Scientist: The target is a type II toxin-antitoxin system RelE/ParE family toxin, with this sequence: MKFEVVATEFFIEQIENLDKKSKEQIKEKIKLISANPFKFKRIHSKTIHNVFRVRLNIQSNETRLIYAVLSHNVVLVCLLNRKNNYTDREKYLEKIQ

The starting binder is: RLARLSYDADGNFVFRWDDSKLVIRRDSTPIRYRANDGSSVILRRRGDAFDVRIRAAGRTEDMTVRAADLSVGYYAERAERIAEEAAQ

Predicted complex (target, then binder):
């Protein structure tokens, strides 16, 4: 079954703020996610069962792309880095219920 | 609300809702107006606001503007004025 890729408004805002190189990296990771959404590391969420992360390096900062699998959708939730704390991801995960 | 993601022929991100879409160019982020003299206005969306950066004649001005109050033309004119003042 092929997964439809959808995104939160927060994720879209984050993409708008990235340079060309960073956007190309994210596009490559989204393609990998779409091809096999369960390949990457699963992370714990109190709100949603199927949440995953993908590591990438954005503008020399270690960054994690957070996504969830809901029904037939891959939901791109947000990007997190060292300056964001993990509490922010739960806030955005709650919004996609 | 969630937007469906696809890519157009040029490789830009296309986010679609039922009645609207947003295209994010792969070769230009943040949103940018650039004049022939090299001055620029760069807008970075942050929630319901934009962080605006004006660069002209080696000077940089930064401000935050609510999306409802945004006028890109105003900031383009400001960049041109700064460049003109620096050339005198």
């Amino acid at each position: 079954m092929k997964f439809e890729v959808v995104a939160t408004e927060f994720f879209i805002e984050q993409i708008e703020n990235l340079d060309k190189k960073s956007k190309e990296q994210i596009k490559e990771k989204i393609k990998l996610i779409s091809a096999n959404p369960f390949k990457f590391k699963r992370i714990h969420s109190k709100t949603i069962h199927n949440v995953f992360r993908v590591r990438l390096n954005i503008q020399s900062n270690e960054t994690r792309l957070i996504y969830a699998v809901l029904s037939h959708n891959v939901v791109l939730v947000c990007l997190l880095n060292r300056k964001n704390n993990y509490t922010d991801r739960e806030k955005y995960l709650e919004k996609i219920q | 609300r969630l937007a469906r993601l696809s890519y157009d022929a040029d490789g830009n991100f296309v986010f679609r809702w039922d009645d609207s879409k947003l295209v994010i160019r792969r070769d230009s982020t943040p949103i940018r107006y650039r004049a022939n003299d090299g001055s620029s206005v760069i807008l970075r969306r942050r929630g319901d606001a934009f962080d605006v950066r004006i660069r002209a004649a080696g000077r940089t001005e930064d401000m935050t503007v609510r999306a409802a109050d945004l006028s890109v033309g105003y900031y383009a004119e400001r960049a041109e004025r700064i460049a003109e003042e620096a050339a005198q």

All structures and outcomes here are computed predictions, not laboratory measurements.

Does the binder mutant with L2M, L22V and R44L outperform the starting design at binding?

Colleague: No, it is predicted to underperform badly. Binder L2 sits in a loop against target V6, T8 and V75. On the binder's strands, L22 grazes target I12 and E16, and R44 rests on target N17. The mutant cannot be placed reliably on the target, so its new contacts are unknown and no single mutation can be blamed. The start remains the running best.

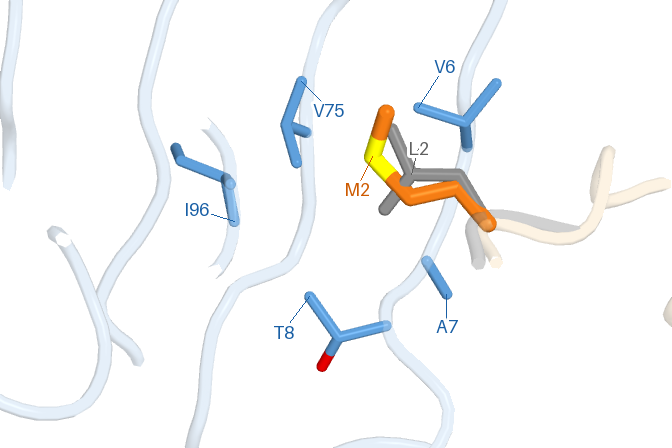
Binder L2M is shown near target V6, T8 and V75, with the old side chain gray, the new one orange and target residues blue. Only one of the repeated predictions is pictured each time, with dashes for its possible hydrogen bonds; some don't hold up in repeat predictions, and the text doesn't count them.

Scientist: Suppose I say R1N, D27Q and R44S would impair recognition of the target. True?

Colleague: True, predicted recognition is severely impaired. In the binder's loops, R1 forms a salt bridge with target E9 and D27 brushes target K20. Asparagine and glutamine remove those charges, while serine shortens the side chain that meets target N17. Any of these losses could contribute, but there is no dependable structure to check.

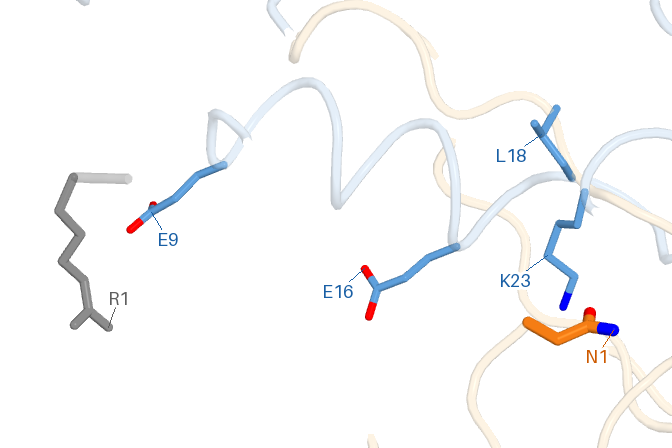
Binder R1N is overlaid on the earlier pose, with target E9, E16 and K23.

Scientist: Is binding diminished with T29K, S39T and Y75L?

Colleague: Yes, predicted binding is greatly diminished, with no settled arrangement on the target. Binder loop residue T29 only skims target L18, D19 and K23, while binder S39, in a strand, and Y75, in the helix, make no lasting target contact. The contacts don't explain this drop.

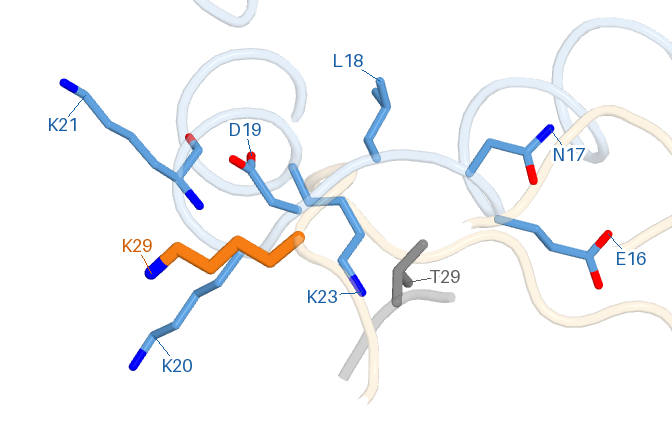
Binder T29K is overlaid on the earlier pose, with target L18, D19 and K23.

Scientist: How should F15R alone rank against the running best?

Colleague: Far below it in predicted binding. F15, on the binder's second strand, lies against target A7 and I12, both nonpolar. The arginine's position is uncertain, but burying a charge on that patch would probably cost favorable interactions with water and offer little in return.

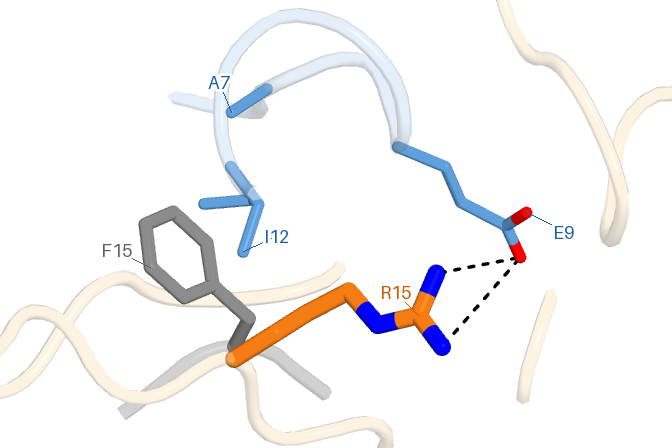
Binder F15R is shown with target A7, E9 and I12.

Scientist: Does the mutant with L5F, F15W and S28N outperform the running best?

Colleague: No, its computed binding is much poorer, and no convincing complex emerges. Binder L5 pairs its strand backbone with target V5 and tucks its side chain against target V5 and I30. Both L5F and F15W add bulk at existing hydrophobic contacts, so crowding is plausible. S28N also changes a loop residue with a backbone hydrogen bond to target K23, leaving the cause open.

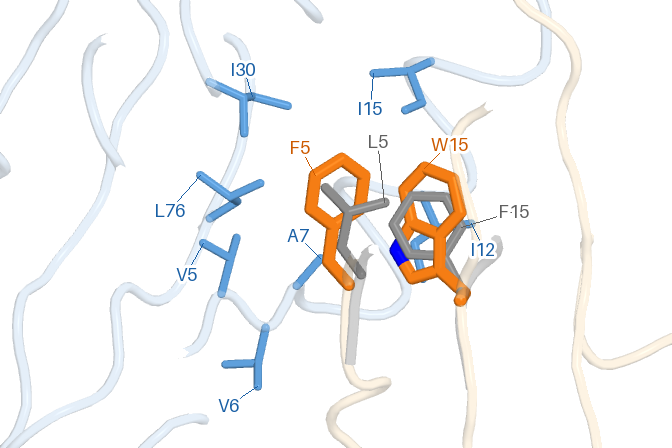
Binder L5F and F15W are shown with target V5, A7, I12 and I30.

Scientist: T29M by itself would impair recognition. Is that true?

Colleague: It is, and the predicted loss is large. Methionine replaces a small polar side chain with a longer, greasy one beside target L18, D19 and K23. Threonine makes only glancing contact there and the mutant has no reliable placement, so the reason is unclear.

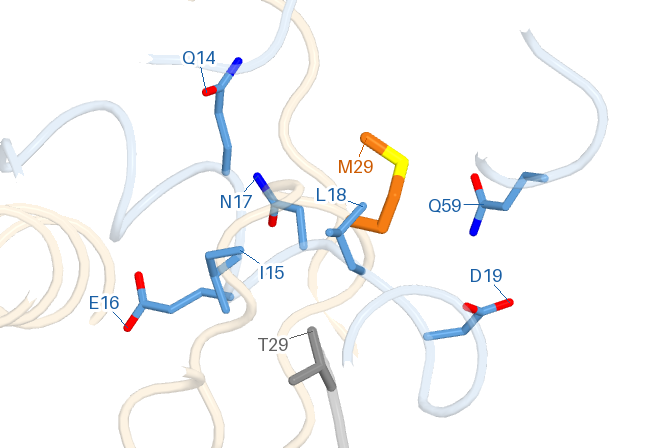
Binder T29M is overlaid on the earlier pose, with target N17, L18 and D19.

Scientist: Do R1M, A3T and R45A diminish binding?

Colleague: Yes, modelled binding falls sharply, leaving the complex unresolved. Methionine cannot keep binder R1's salt bridge to target E9, and alanine lacks the reach that brings binder R45 against target E16. Binder A3 pairs backbone to backbone with target A7. Threonine can make that bond too, though its branched side chain needs more room. These effects can't be separated here.

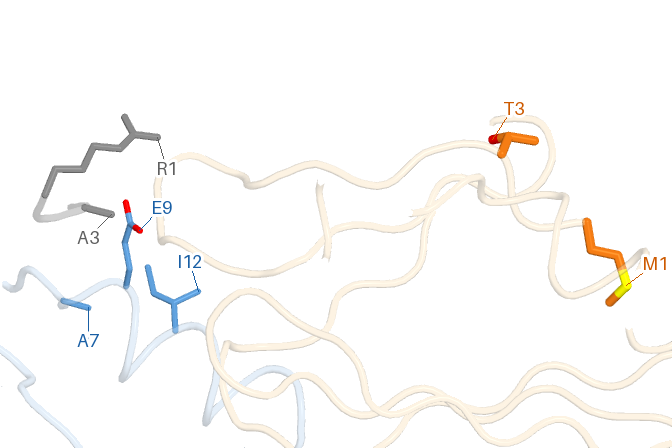
Binder A3T and R1M are overlaid on the earlier pose, with target A7, E9 and I12.

Scientist: Where does the mutant with R1L, F13V and R25H rank?

Colleague: Far below the running best in expected binding, with no trustworthy placement. F13, on the binder's second strand, lies across target I15, K23 and K27, a span that valine probably cannot cover. The mutant also gives up the charge facing target E9 and alters binder R25, whose loop makes a backbone hydrogen bond to target K23, so F13V is only one suspect.

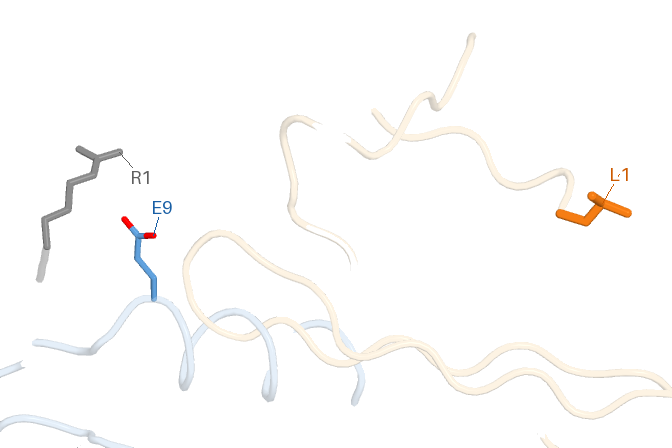
Binder R1L is overlaid on the earlier pose, with target E9.

Scientist: Does combining A3G, R4A and F15Y beat the running best?

Colleague: No, it is predicted to bind far less well, and its contacts can't be assigned. Glycine may loosen the strand that pairs with target A7, and alanine removes most of the side chain resting on target E4. Tyrosine brings a hydroxyl toward nonpolar target A7 and I12, where it might lack a partner.

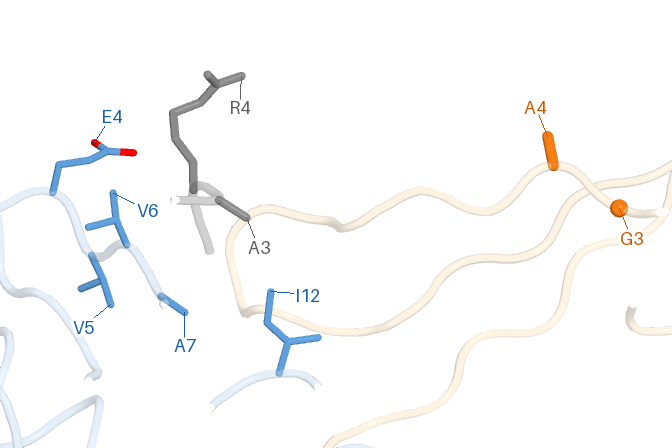
Binder A3G and R4A are overlaid on the earlier pose, with target E4, V5, V6 and A7.

Scientist: F15Y, P30N and R44Y would impair recognition. True?

Colleague: True, heavily so in the prediction, which finds no clear way to dock the mutant. The same hydroxyl is added, now with a ring replacing the arginine beside target N17. Binder P30 only grazes target E16 and L18, but losing proline could relax its loop. F15Y again has company, so its own cost is unknown.

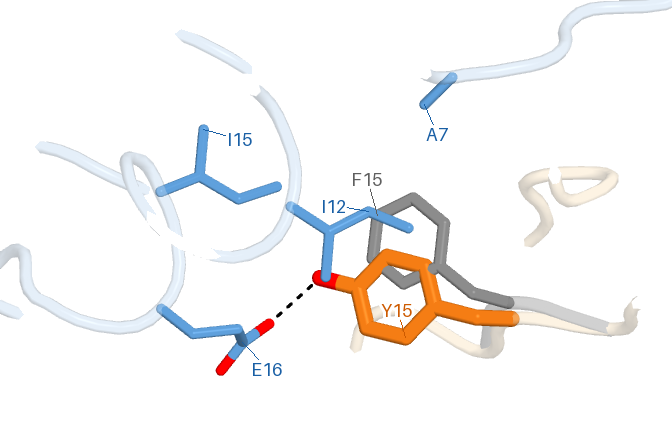
Binder F15Y is shown with target A7, I12, I15 and E16.

Scientist: Is binding diminished with Y7F, G11D and T29K?

Colleague: No, predicted binding is greatly enhanced, and this becomes the running best, with all three mutations carried forward. On the binder's first strand, Y7 touches only target K27, whereas F7 also reaches target I30 and K31. Dropping the hydroxyl may let the ring settle among the isoleucine and the lysines' hydrocarbon stems. On the second strand, G11's backbone hydrogen bond to target K27 gives way to D11, which lies against that lysine and forms salt bridges with both it and target K31.

Binder K29 has no steady target contact. Elsewhere, binder F13 gains target I26, binder I31 meets target E16, and the backbone hydrogen bond to target K23 passes from binder S28 to D27. This mutant alone cannot apportion the credit.

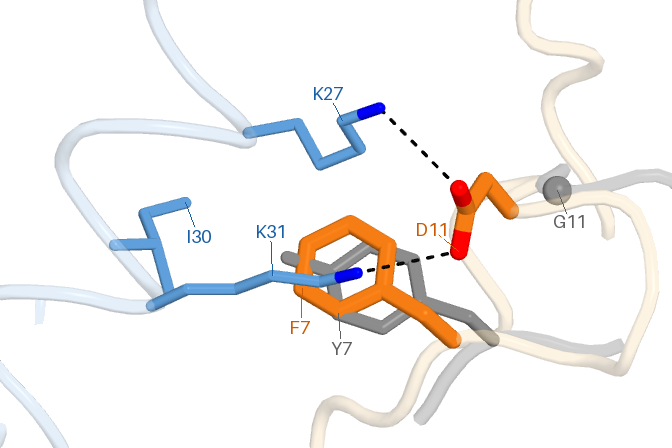
Binder Y7F and G11D are shown with target K27, I30 and K31.

Scientist: How should F15Y, R25V and L70P rank against this new running best?

Colleague: Far below it in computed binding, without a well-defined complex. Besides adding the hydroxyl near target A7 and I12, the mutant changes two binder loops: R25 has the backbone bond to target K23, and L70 leans on target E16. Branched valine and rigid proline could each reshape a loop, though that is an inference.

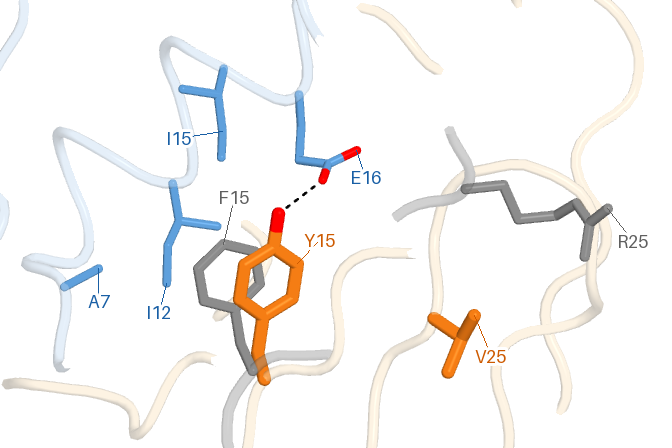
Binder F15Y and R25V are shown with target A7, I12, I15 and E16.

Scientist: Does the mutant with L2W, R4L and R45S outperform the running best?

Colleague: No, it is predicted to underperform by a wide margin, and its position is uncertain. Tryptophan may be too large for the place binder L2 occupies against target V6, T8 and V75. R4L removes a positive charge beside target E4, while R45S shortens a side chain that only brushes target E16 and N17.

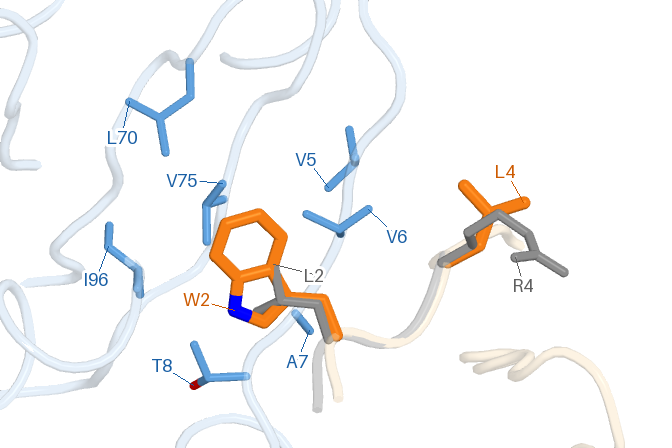
Binder L2W and R4L are shown with target V6, T8 and V75.

Scientist: Restoring glycine with D11G would impair recognition. True?

Colleague: True, predicted recognition is far worse, and the binder no longer docks reliably. Glycine has no side chain to lie against target K27 or bridge to K27 and K31, and it may make the strand more flexible. Because this mutation comes alone, it shows that binder F7 and K29 do not sustain the improvement without D11.

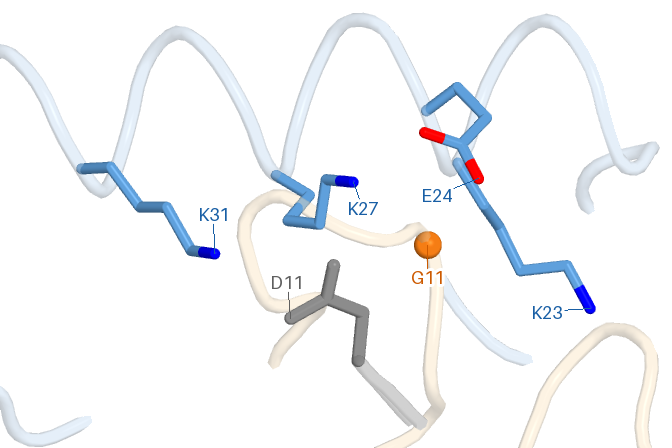
Binder D11G is overlaid on the earlier pose, with target K27 and K31.

Scientist: Is binding diminished in the G73I mutant?

Colleague: No, it is predicted to be much stronger, and G73I joins the running best. G73, in the binder's helix, has no lasting target contact, whereas I73 nestles against target E9 and I12. Isoleucine probably buries more nonpolar surface, and replacing glycine may steady the helix. Binder F50 also gains contact with target N17. The improvement comes even though binder E77 approaches the like-charged target E9 and binder D27 loses its backbone bond to target K23.

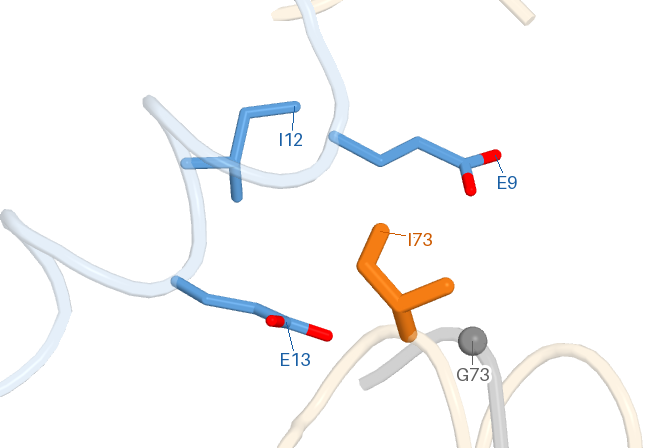
Binder G73I is shown with target E9, I12 and E13.

Scientist: How should R26E rank against the running best?

Colleague: About level in predicted binding, so R26 stays. In this binder loop, arginine forms a salt bridge with target E24 but sits near the positive target K20. Glutamate instead touches and bridges to that lysine, apparently trading one charge pair for another. Binder D11 and A67 gain backbone hydrogen bonds to target K27 and N17 respectively, while D11 also comes close to the negative target E24.

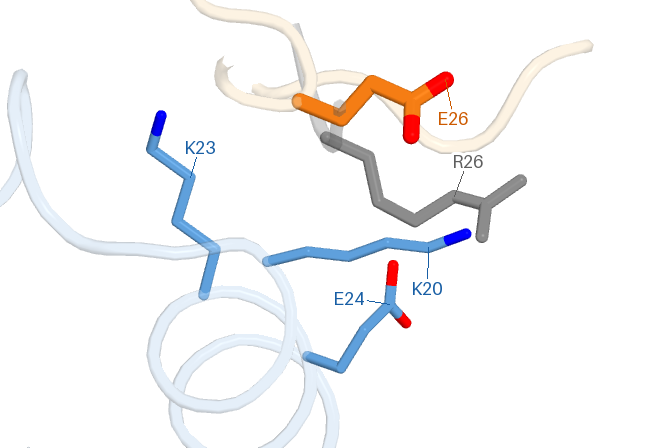
Binder R26E is shown with target K20, K23 and E24.

Scientist: Does the mutant with D11N, D27E and R45E outperform the running best?

Colleague: No, its modelled binding is far weaker, with no credible placement. Asparagine is close to aspartate in size but lacks the charge that pairs with target K27 and K31. That fits the D11G result, though the other mutations may contribute. R45E reverses the charge of a residue now hydrogen-bonded to target N17, and D27E lengthens one that skims target K23.

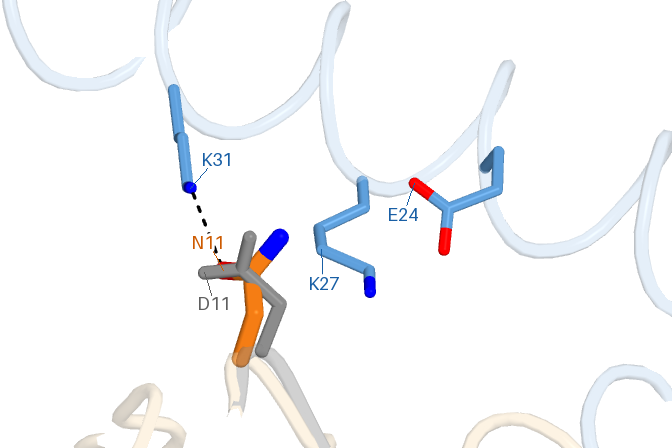
Binder D11N is shown with target E24, K27 and K31.

Scientist: I73F would impair recognition. True?

Colleague: Not true; predicted recognition holds about steady, and I73 is kept. Phenylalanine preserves the contacts with target E9 and I12 and extends to target E13. Binder D27 regains its backbone bond to target K23, and binder E77 is no longer close to target E9. None of this brings a clear gain, which suggests that either hydrophobic side chain covers the important surface.

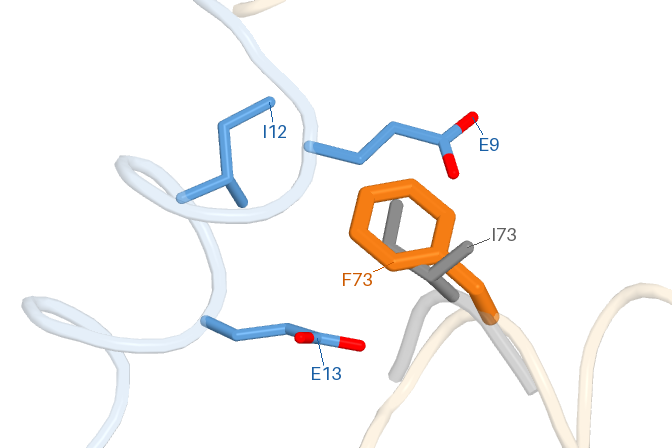
Binder I73F is shown with target E9, I12 and E13.

Scientist: Which design is best overall?

Colleague: The one carrying Y7F, G11D, T29K and G73I, which is predicted to bind far better than the start and has a confidently modelled interface: RLARLSFDADDNFVFRWDDSKLVIRRDSKPIRYRANDGSSVILRRRGDAFDVRIRAAGRTEDMTVRAADLSVIYYAERAERIAEEAAQ

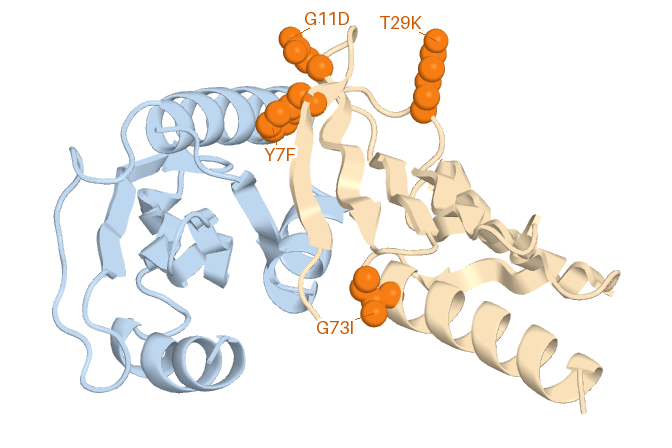
The whole complex shows the target in pale blue and the binder in pale orange, with binder F7, D11, K29 and I73 as orange spheres.

Scientist: What does this target want from a binder?

Colleague: The predictions favor a binder strand whose A3 and L5 pair with the backbone of target A7 and V5, with binder L2 and R4 alongside on target V6, T8 and E4. Next to it, they favor nonpolar coverage of target I12, I15, I26 and I30, supplied by binder L5, F7, F13, F15, W17 and I24, though most of these are not varied singly.

The clearest preferences on the binder are aspartate at 11, facing target K27 and K31, phenylalanine over arginine at 15, and a substantial hydrophobic side chain at 73, either isoleucine or phenylalanine. Position 26 accepts either charge, probably because the target offers both K20 and E24.

The predictions argue against glycine at binder positions 11 and 73, arginine at 15 and, for unclear reasons, methionine at 29. More tentatively, since these mutations come only in combinations, they disfavor extra bulk at 2, 5 or 15, a smaller side chain at 13, and a neutral amide in place of the charge at 11.